The target was a CarD-like/TRCF RNAP-interacting domain-containing protein from Bacillota.

Target sequence: MFDKGEMVFYKNIGVCKVVDITKLDFAMDEDQKYYVMESVFKNGVNYVPVGAGIENIRNIISKEEAEKLIDMIPEIEAEAILDLATKEMTEYYEEKINSGDPLDILKLTLSIDRKKEILAEEKKKFGAIDDNYLKKAIDMLFEEIAAAVGIEKEKMPQYIKDRTGYNFTE

Starting minibinder sequence: DSLERFLRLFRLFERLFGDEDSFQLSVYRDEDDDGLTFEFSFWTKSGRFKSFEVPAEELREENADEFRDKAKRLKAEAEEEQ

A model of the two together, with the target as the first chain:
Amino acid sequence: MFDKGEMVFYKNIGVCKVVDITKLDFAMDEDQKYYVMESVFKNGVNYVPVGAGIENIRNIISKEEAEKLIDMIPEIEAEAILDLATKEMTEYYEEKINSGDPLDILKLTLSIDRKKEILAEEKKKFGAIDDNYLKKAIDMLFEEIAAAVGIEKEKMPQYIKDRTGYNFTE
Amino acid sequence: DSLERFLRLFRLFERLFGDEDSFQLSVYRDEDDDGLTFEFSFWTKSGRFKSFEVPAEELREENADEFRDKAKRLKAEAEEEQ
């Protein structure tokens, strides 16, 4: 499935590197193998049973794919979701994040960022739920692109600005 | 020691999740010291992600039933949201 050294995107967790595939002596099922996956941008290690949850793990996108994704930003017509009840809005955000699709996550990120901009212009509060989902979407998006392009995650806002002119709402 | 205890409790979580469920364990190192944070995570069949953290000092066999009950509640809650 995945080999040692592969860079993967692990849904809801982030970009990881497979550092080992091994049985864990202290696990109750001594025959079960685990992927040992280090989070690339977080200080953590993930233990994933081999054969489980394969739909939640994929290789990261290529550098070329990441560059194309970023270059699409000026062409994406992001629409803010302003009129949904909180439950419906949350379900939509979760659907896009859980898809694990970089384009869906990019579109969601731009949509929520646009909402932040509109609310700021109207002198209205940007709610905590929206803020949390924007941060989660940005985190997922930046981790994968930074890993694919080979730059530091912290430099991602400037990289996007330099390449496309897009500025995220402060 | 704490990692071994967390992974030994892994079986309790496996019994809550069938072969079709997805789950995993995460160990995070605290930024300020060598403290560890342990996290159990799973995806429901509908694709919902749920997790809970366990402080290293609470990783004891006497707490196993409490952790099992917490995981059961989270799984049941996630399935009700479908």

The structures and binding effects described here, however plausible, were computed and not measured.

The first candidate changed F to Y at position 23, in the binder's first strand, and its predicted grip on the target was about as tight as before. Both rings lay against target P49. Binder S22 gained a hydrogen bond to target E55, and binder W43 added packing on target N12, but the starting design remained the running best.

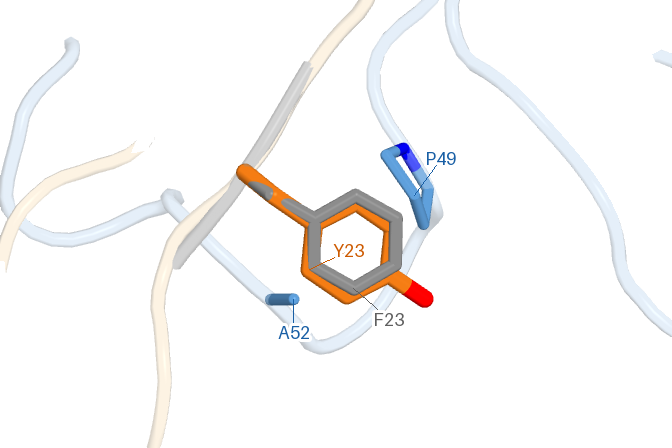
F to Y at position 23, with the old side chain in gray, the new one in orange and target P49 and A52 in blue. These views use one predicted model apiece and draw its polar contacts as dashes; some don't hold up in repeat predictions, and the text doesn't count them.

The next edit was S to L at position 26, in the same strand, and predicted affinity worsened. The serine had hydrogen-bonded to target N46, whereas the leucine variant could not be placed reliably on the target. The site probably suited a small polar group better than a larger hydrocarbon.

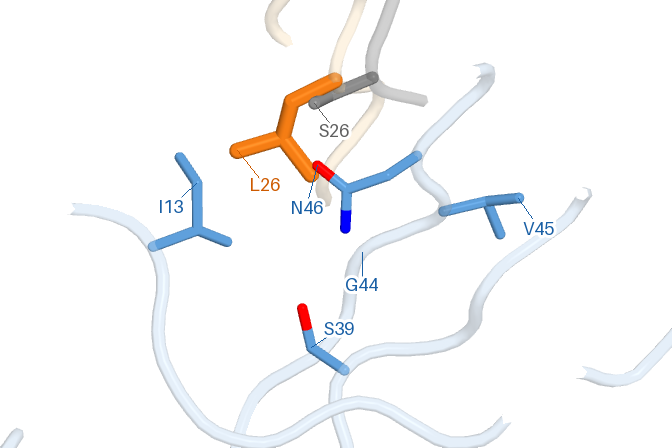
S to L at position 26, with target I13, S39, G44, V45 and N46.

Once R was changed to Y at position 11, in the binder's first helix, the modelled interaction was undermined. Both side chains rested on target M28, and binder W43 added packing on target N12. These contacts did not explain the decline, though arginine's flexibility or charge may have mattered.

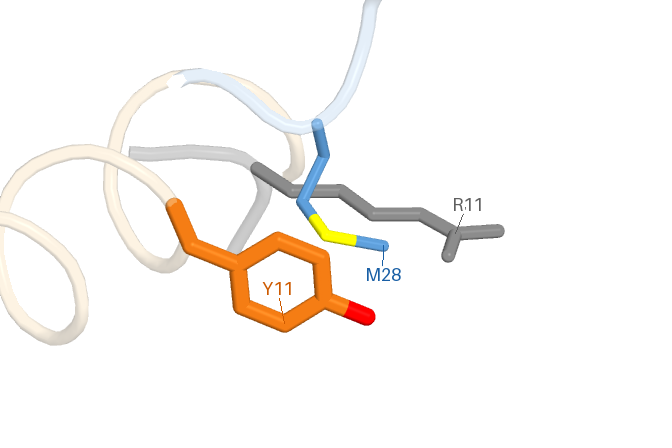
R to Y at position 11, beside target M28.

A candidate combining L to I at position 7, E to M at position 14 and Y to E at position 28 appeared to compromise computed binding. In the first helix, I7 kept the contact with target F26, and M14 settled against target Y34, which the glutamate had only grazed. In the first strand, E28 gave up most of the tyrosine's contact with target G44. Some packing was gained elsewhere, but hydrogen bonds from binder R29 to target N43 and from binder W43 to target N12 disappeared. No single edit could be blamed.

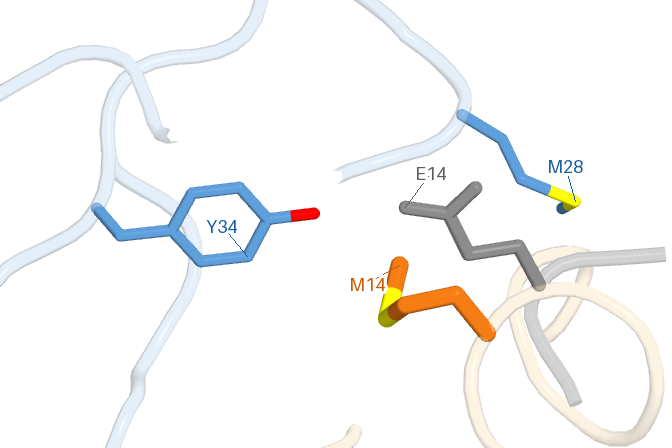
E to M at position 14, with the old binder laid onto the new pose near target M28 and Y34.

The predicted consequence of F to D at position 10 was greatly weakened binding. This helix phenylalanine had packed against target Y34, and without it the model found no dependable binding mode. Aspartate probably failed because it put a short, charged group where a ring had covered a nonpolar surface.

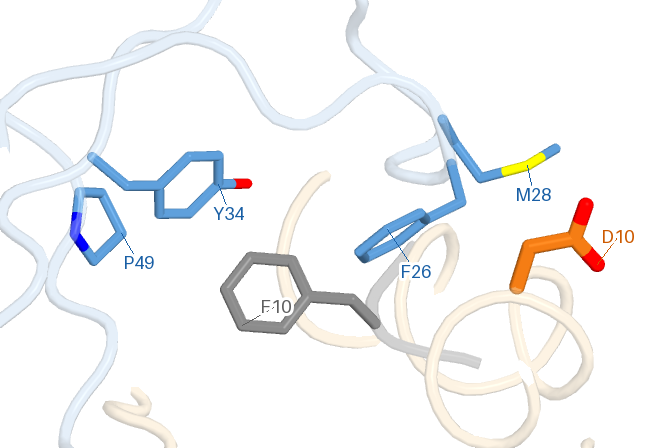
F to D at position 10, with the variant laid onto the earlier pose near target F26, M28, Y34 and P49.

Between the running best and a candidate with L to S at position 25, the better predicted binder was the running best. L25, in the first strand, had both packed on target Y47 and formed a backbone hydrogen bond with it. The serine variant's placement was uncertain. Serine can make the same backbone bond, so the loss of nonpolar bulk was the likelier cause.

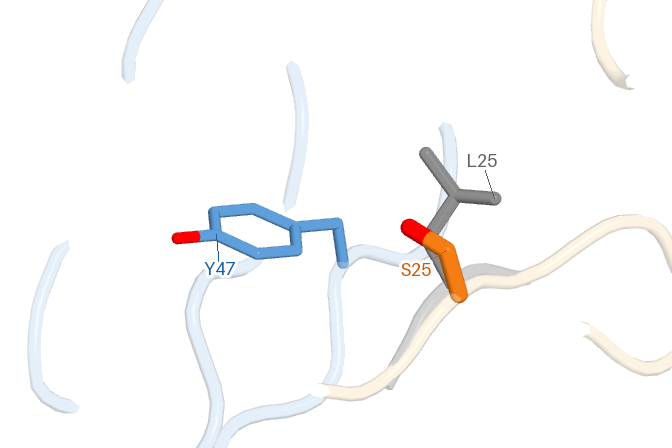
L to S at position 25, beside target Y47.

With L to H at position 7, the predicted grip on the target was tighter than before. Histidine lay against target F26, as leucine had, while binder F10 gained contact with target L24 and binder R11 with target F26. The flat imidazole ring may have suited the neighbouring phenyl ring and let the helix sit more closely along this target loop. This candidate became the running best, and H7 was carried forward.

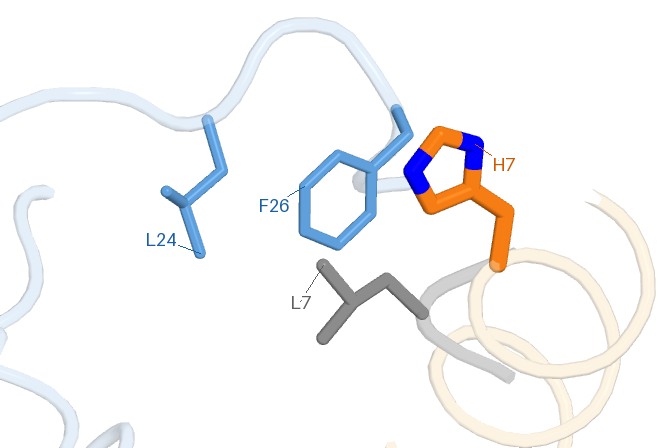
L to H at position 7, with target L24 and F26.

The following edit was Y to L at position 28, and predicted affinity was roughly maintained. The tyrosine had rested on target G44, whereas leucine only brushed target N43 and G44. The ring's contact therefore seemed to contribute little. The running best was unchanged.

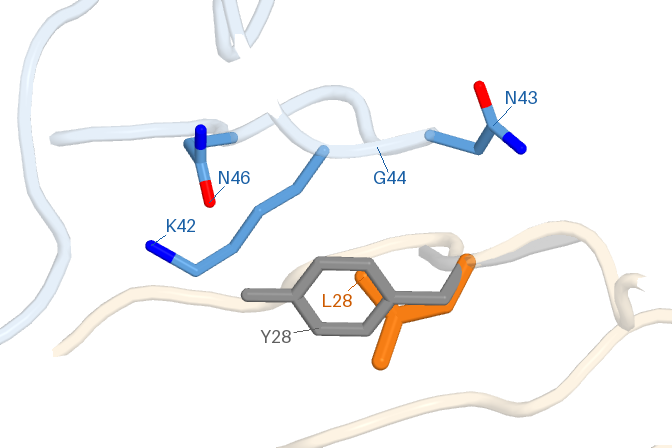
Y to L at position 28, with target K42, N43, G44 and N46.

Once E was changed to Q at position 14, the computed interaction was weaker. In the running best, this helix glutamate packed on target A27 and M28 and hydrogen-bonded to the backbone of target M28 and D29. Glutamine kept the packing and the M28 bond, but traded the D29 bond for one to target Y34. A carboxylate, which accepts hydrogen bonds through both oxygens, probably matched the loop's backbone NH groups better than a neutral amide.

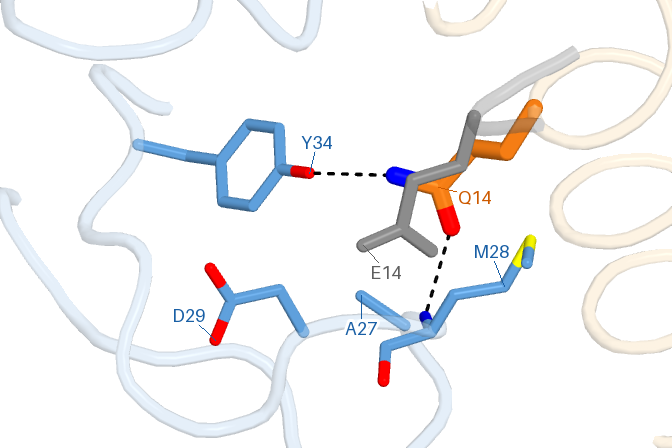
E to Q at position 14, with target A27, M28, D29 and Y34.

Changing E to Y at position 14 appeared to compromise predicted binding severely. No reliable pose emerged, so the new contacts could not be read. A bulky ring was presumably unable to reproduce glutamate's hydrogen bonds to the backbone of target M28 and D29.

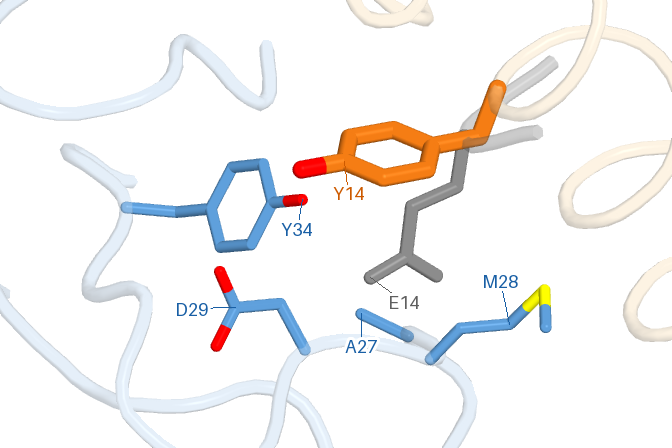
E to Y at position 14, with target A27, M28, D29 and Y34.

The predicted consequence of combining H to I at position 7, E to D at position 14 and W to L at position 43 was much weaker binding. I7 still met target F26. The shorter D14 held on to target M28 but no longer reached A27 or D29. W43, in the binder's second strand, had packed against target Y10, K11 and N56 and hydrogen-bonded to target N12, whereas leucine made only slight contact with N56. Binder R15 and F23 also lost packing. Removing the broad indole looked costly, but its effect was not isolated.

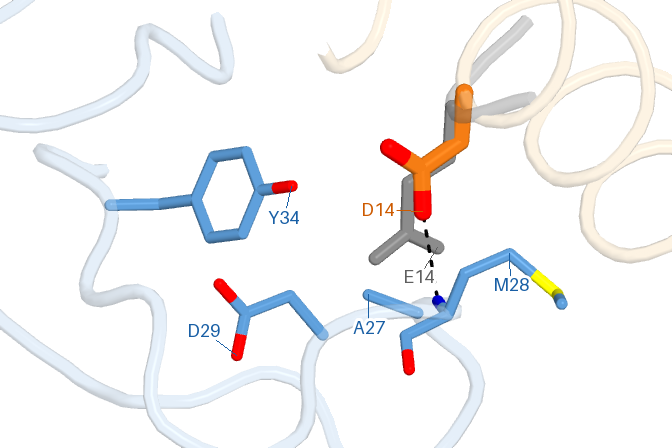
E to D at position 14, with target A27, M28, D29 and Y34.

Of the running best and a candidate with F to Y at position 49, neither was clearly the better predicted binder. In the binder's third strand, phenylalanine lay against target N12, and tyrosine touched both N12 and I13. The site appeared to tolerate the hydroxyl without benefiting from it, and the edit was not kept.

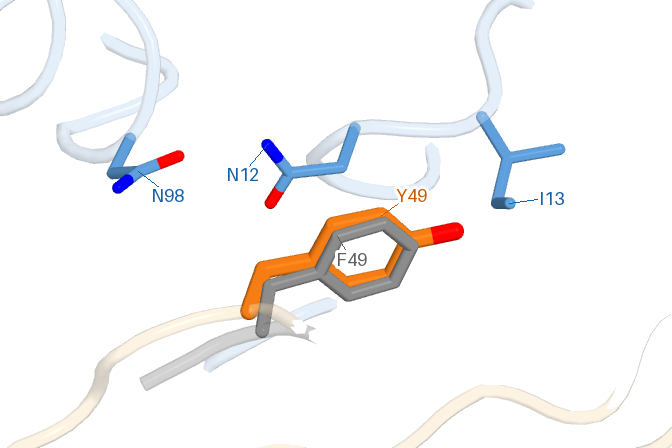
F to Y at position 49, with target N12, I13 and N98.

With F to W at position 6, F to A at position 10 and F to A at position 49, the modelled grip was far looser than before. Binder F6 had packed on target F26 and Y47, binder F10 on target L24, F26, A27, Y34 and Y47, and binder F49 on target N12. The variant had no trustworthy pose. Removing the ring at position 10 was a plausible cause, given the earlier aspartate result, but the other edits may also have contributed.

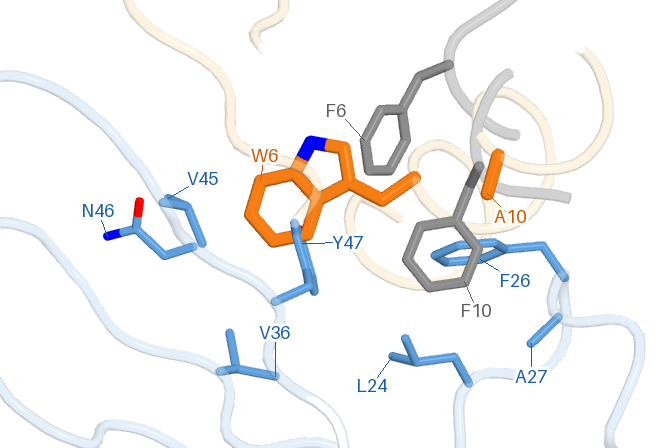
F to A at position 10 and F to W at position 6, with the variant laid onto the earlier pose near target L24, F26, A27 and Y47.

Another candidate combined F to Y at position 23, L to V at position 25 and R to L at position 48, and predicted affinity improved greatly. Y23 kept the packing on target P49 and added a hydrogen bond to target Y34. V25 preserved the backbone bond with target Y47, and its branched, nonpolar side chain is a type that favors strands. In the third strand, L48 lightly touched target N98, where arginine had made no lasting target contact. Binder W43 lost its packing on target K11.

Y23 alone had been neutral in the starting design, where it lacked the Y34 bond, so the gain could not be assigned to any one edit. All three were carried forward in the new running best.

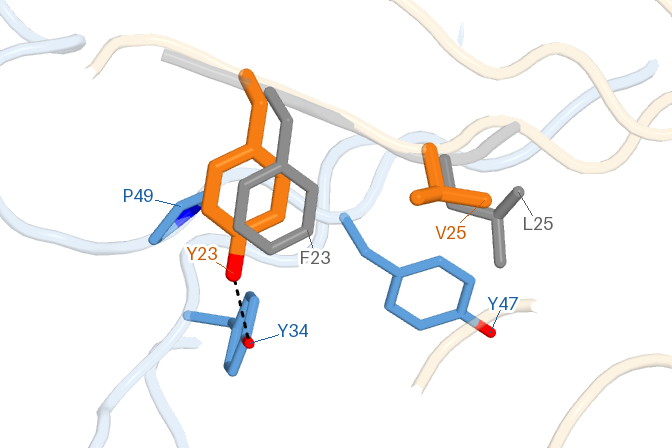
F to Y at position 23 and L to V at position 25, with target Y34, Y47 and P49.

Once R to Y at position 11, S to T at position 22 and R to L at position 29 were made, the predicted interaction was badly undermined. R11 had hydrogen-bonded to the backbone of target F26 and lain along F26, A27 and M28, but tyrosine retained only the M28 contact. T22, in a binder loop, gained packing on target G53. L29, in the first strand, still touched target N43 but lost the backbone bond to it. Binder E14 also exchanged its bond to target D29 for one to Y34. The result agreed with the earlier decline for Y11 alone, without clearing the other edits.

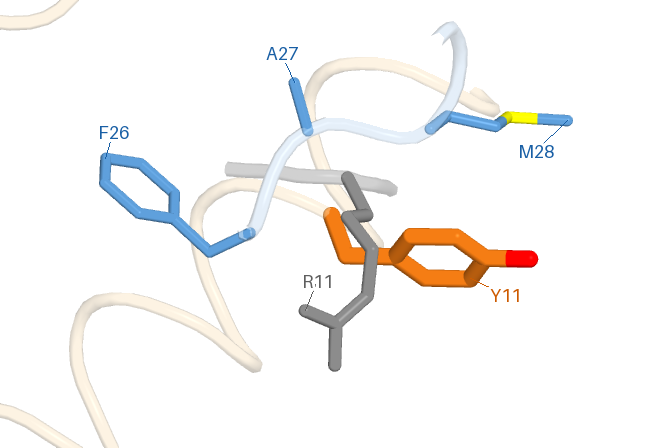
R to Y at position 11, with target F26, A27 and M28.

Together, R to I at position 11, Y to F at position 23 and G to Y at position 47 appeared to compromise computed binding heavily. I11 touched only target M28, giving up the bond to target F26, and F23 stayed on target P49 but could not hydrogen-bond to target Y34. The binder's new Y47, in the third strand, bonded to target E55 and, through its backbone, to target N98, which glycine had scarcely touched. Binder W43 lost its bond to target N12. The new bonds apparently did not offset the losses, although the edits' effects could not be separated.

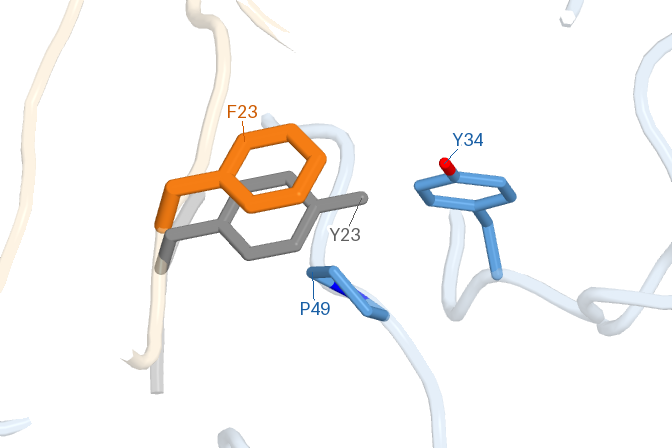
Y to F at position 23, with target Y34 and P49.

The predicted consequence of V to Y at position 25, V to D at position 27 and R to M at position 29, all in the first strand, was sharply weakened binding. Y25 kept the backbone bond with target Y47. D27 bonded to the backbone of target V45, but valine's backbone-to-backbone link was gone, and M29 lost the corresponding link to target N43. Binder W43 also lost its packing on target Y10 and its bond to target N12. The strand pairing seemed to have frayed, perhaps partly because aspartate is a poor strand former.

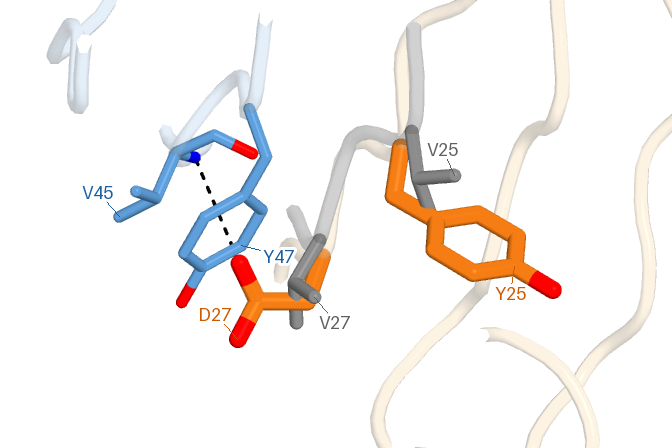
V to Y at position 25 and V to D at position 27, with target V45 and Y47.

The best design overall carried L to H at position 7, F to Y at position 23, L to V at position 25 and R to L at position 48. It was predicted to bind far better than the starting design, with a confidently modelled interface.

Final sequence: DSLERFHRLFRLFERLFGDEDSYQVSVYRDEDDDGLTFEFSFWTKSGLFKSFEVPAEELREENADEFRDKAKRLKAEAEEEQ

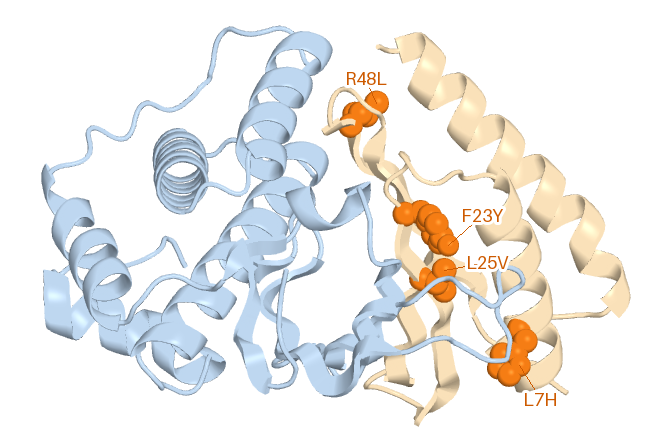
The final complex, with the target in pale blue, the binder in pale orange and the side chains that differ from the start as orange spheres.

The predictions favored a binder strand whose backbone paired with target Y47, V45 and N43 through positions 25, 27 and 29. The best design had valine at 25 and 27 and arginine at 29, with a small polar serine at 26 for target N46 and a tyrosine at 23 reaching target P49 and Y34. Along the target loop from L24 to D29, the predictions favored a helix with histidine at 7, phenylalanine at 10, a long, hydrogen-bonding arginine at 11 and glutamate at 14. Binder W43 and F49 covered the patch around target N12 and I13, although neither ring was removed in isolation. Leucine at 28 and tyrosine at 49 were tolerated.

The predictions argued against aspartate at 10, tyrosine at 11, glutamine or tyrosine at 14, serine at 25 and leucine at 26. They also disfavored combinations that removed interface rings or broke the strand's backbone pairing, even when new contacts formed elsewhere.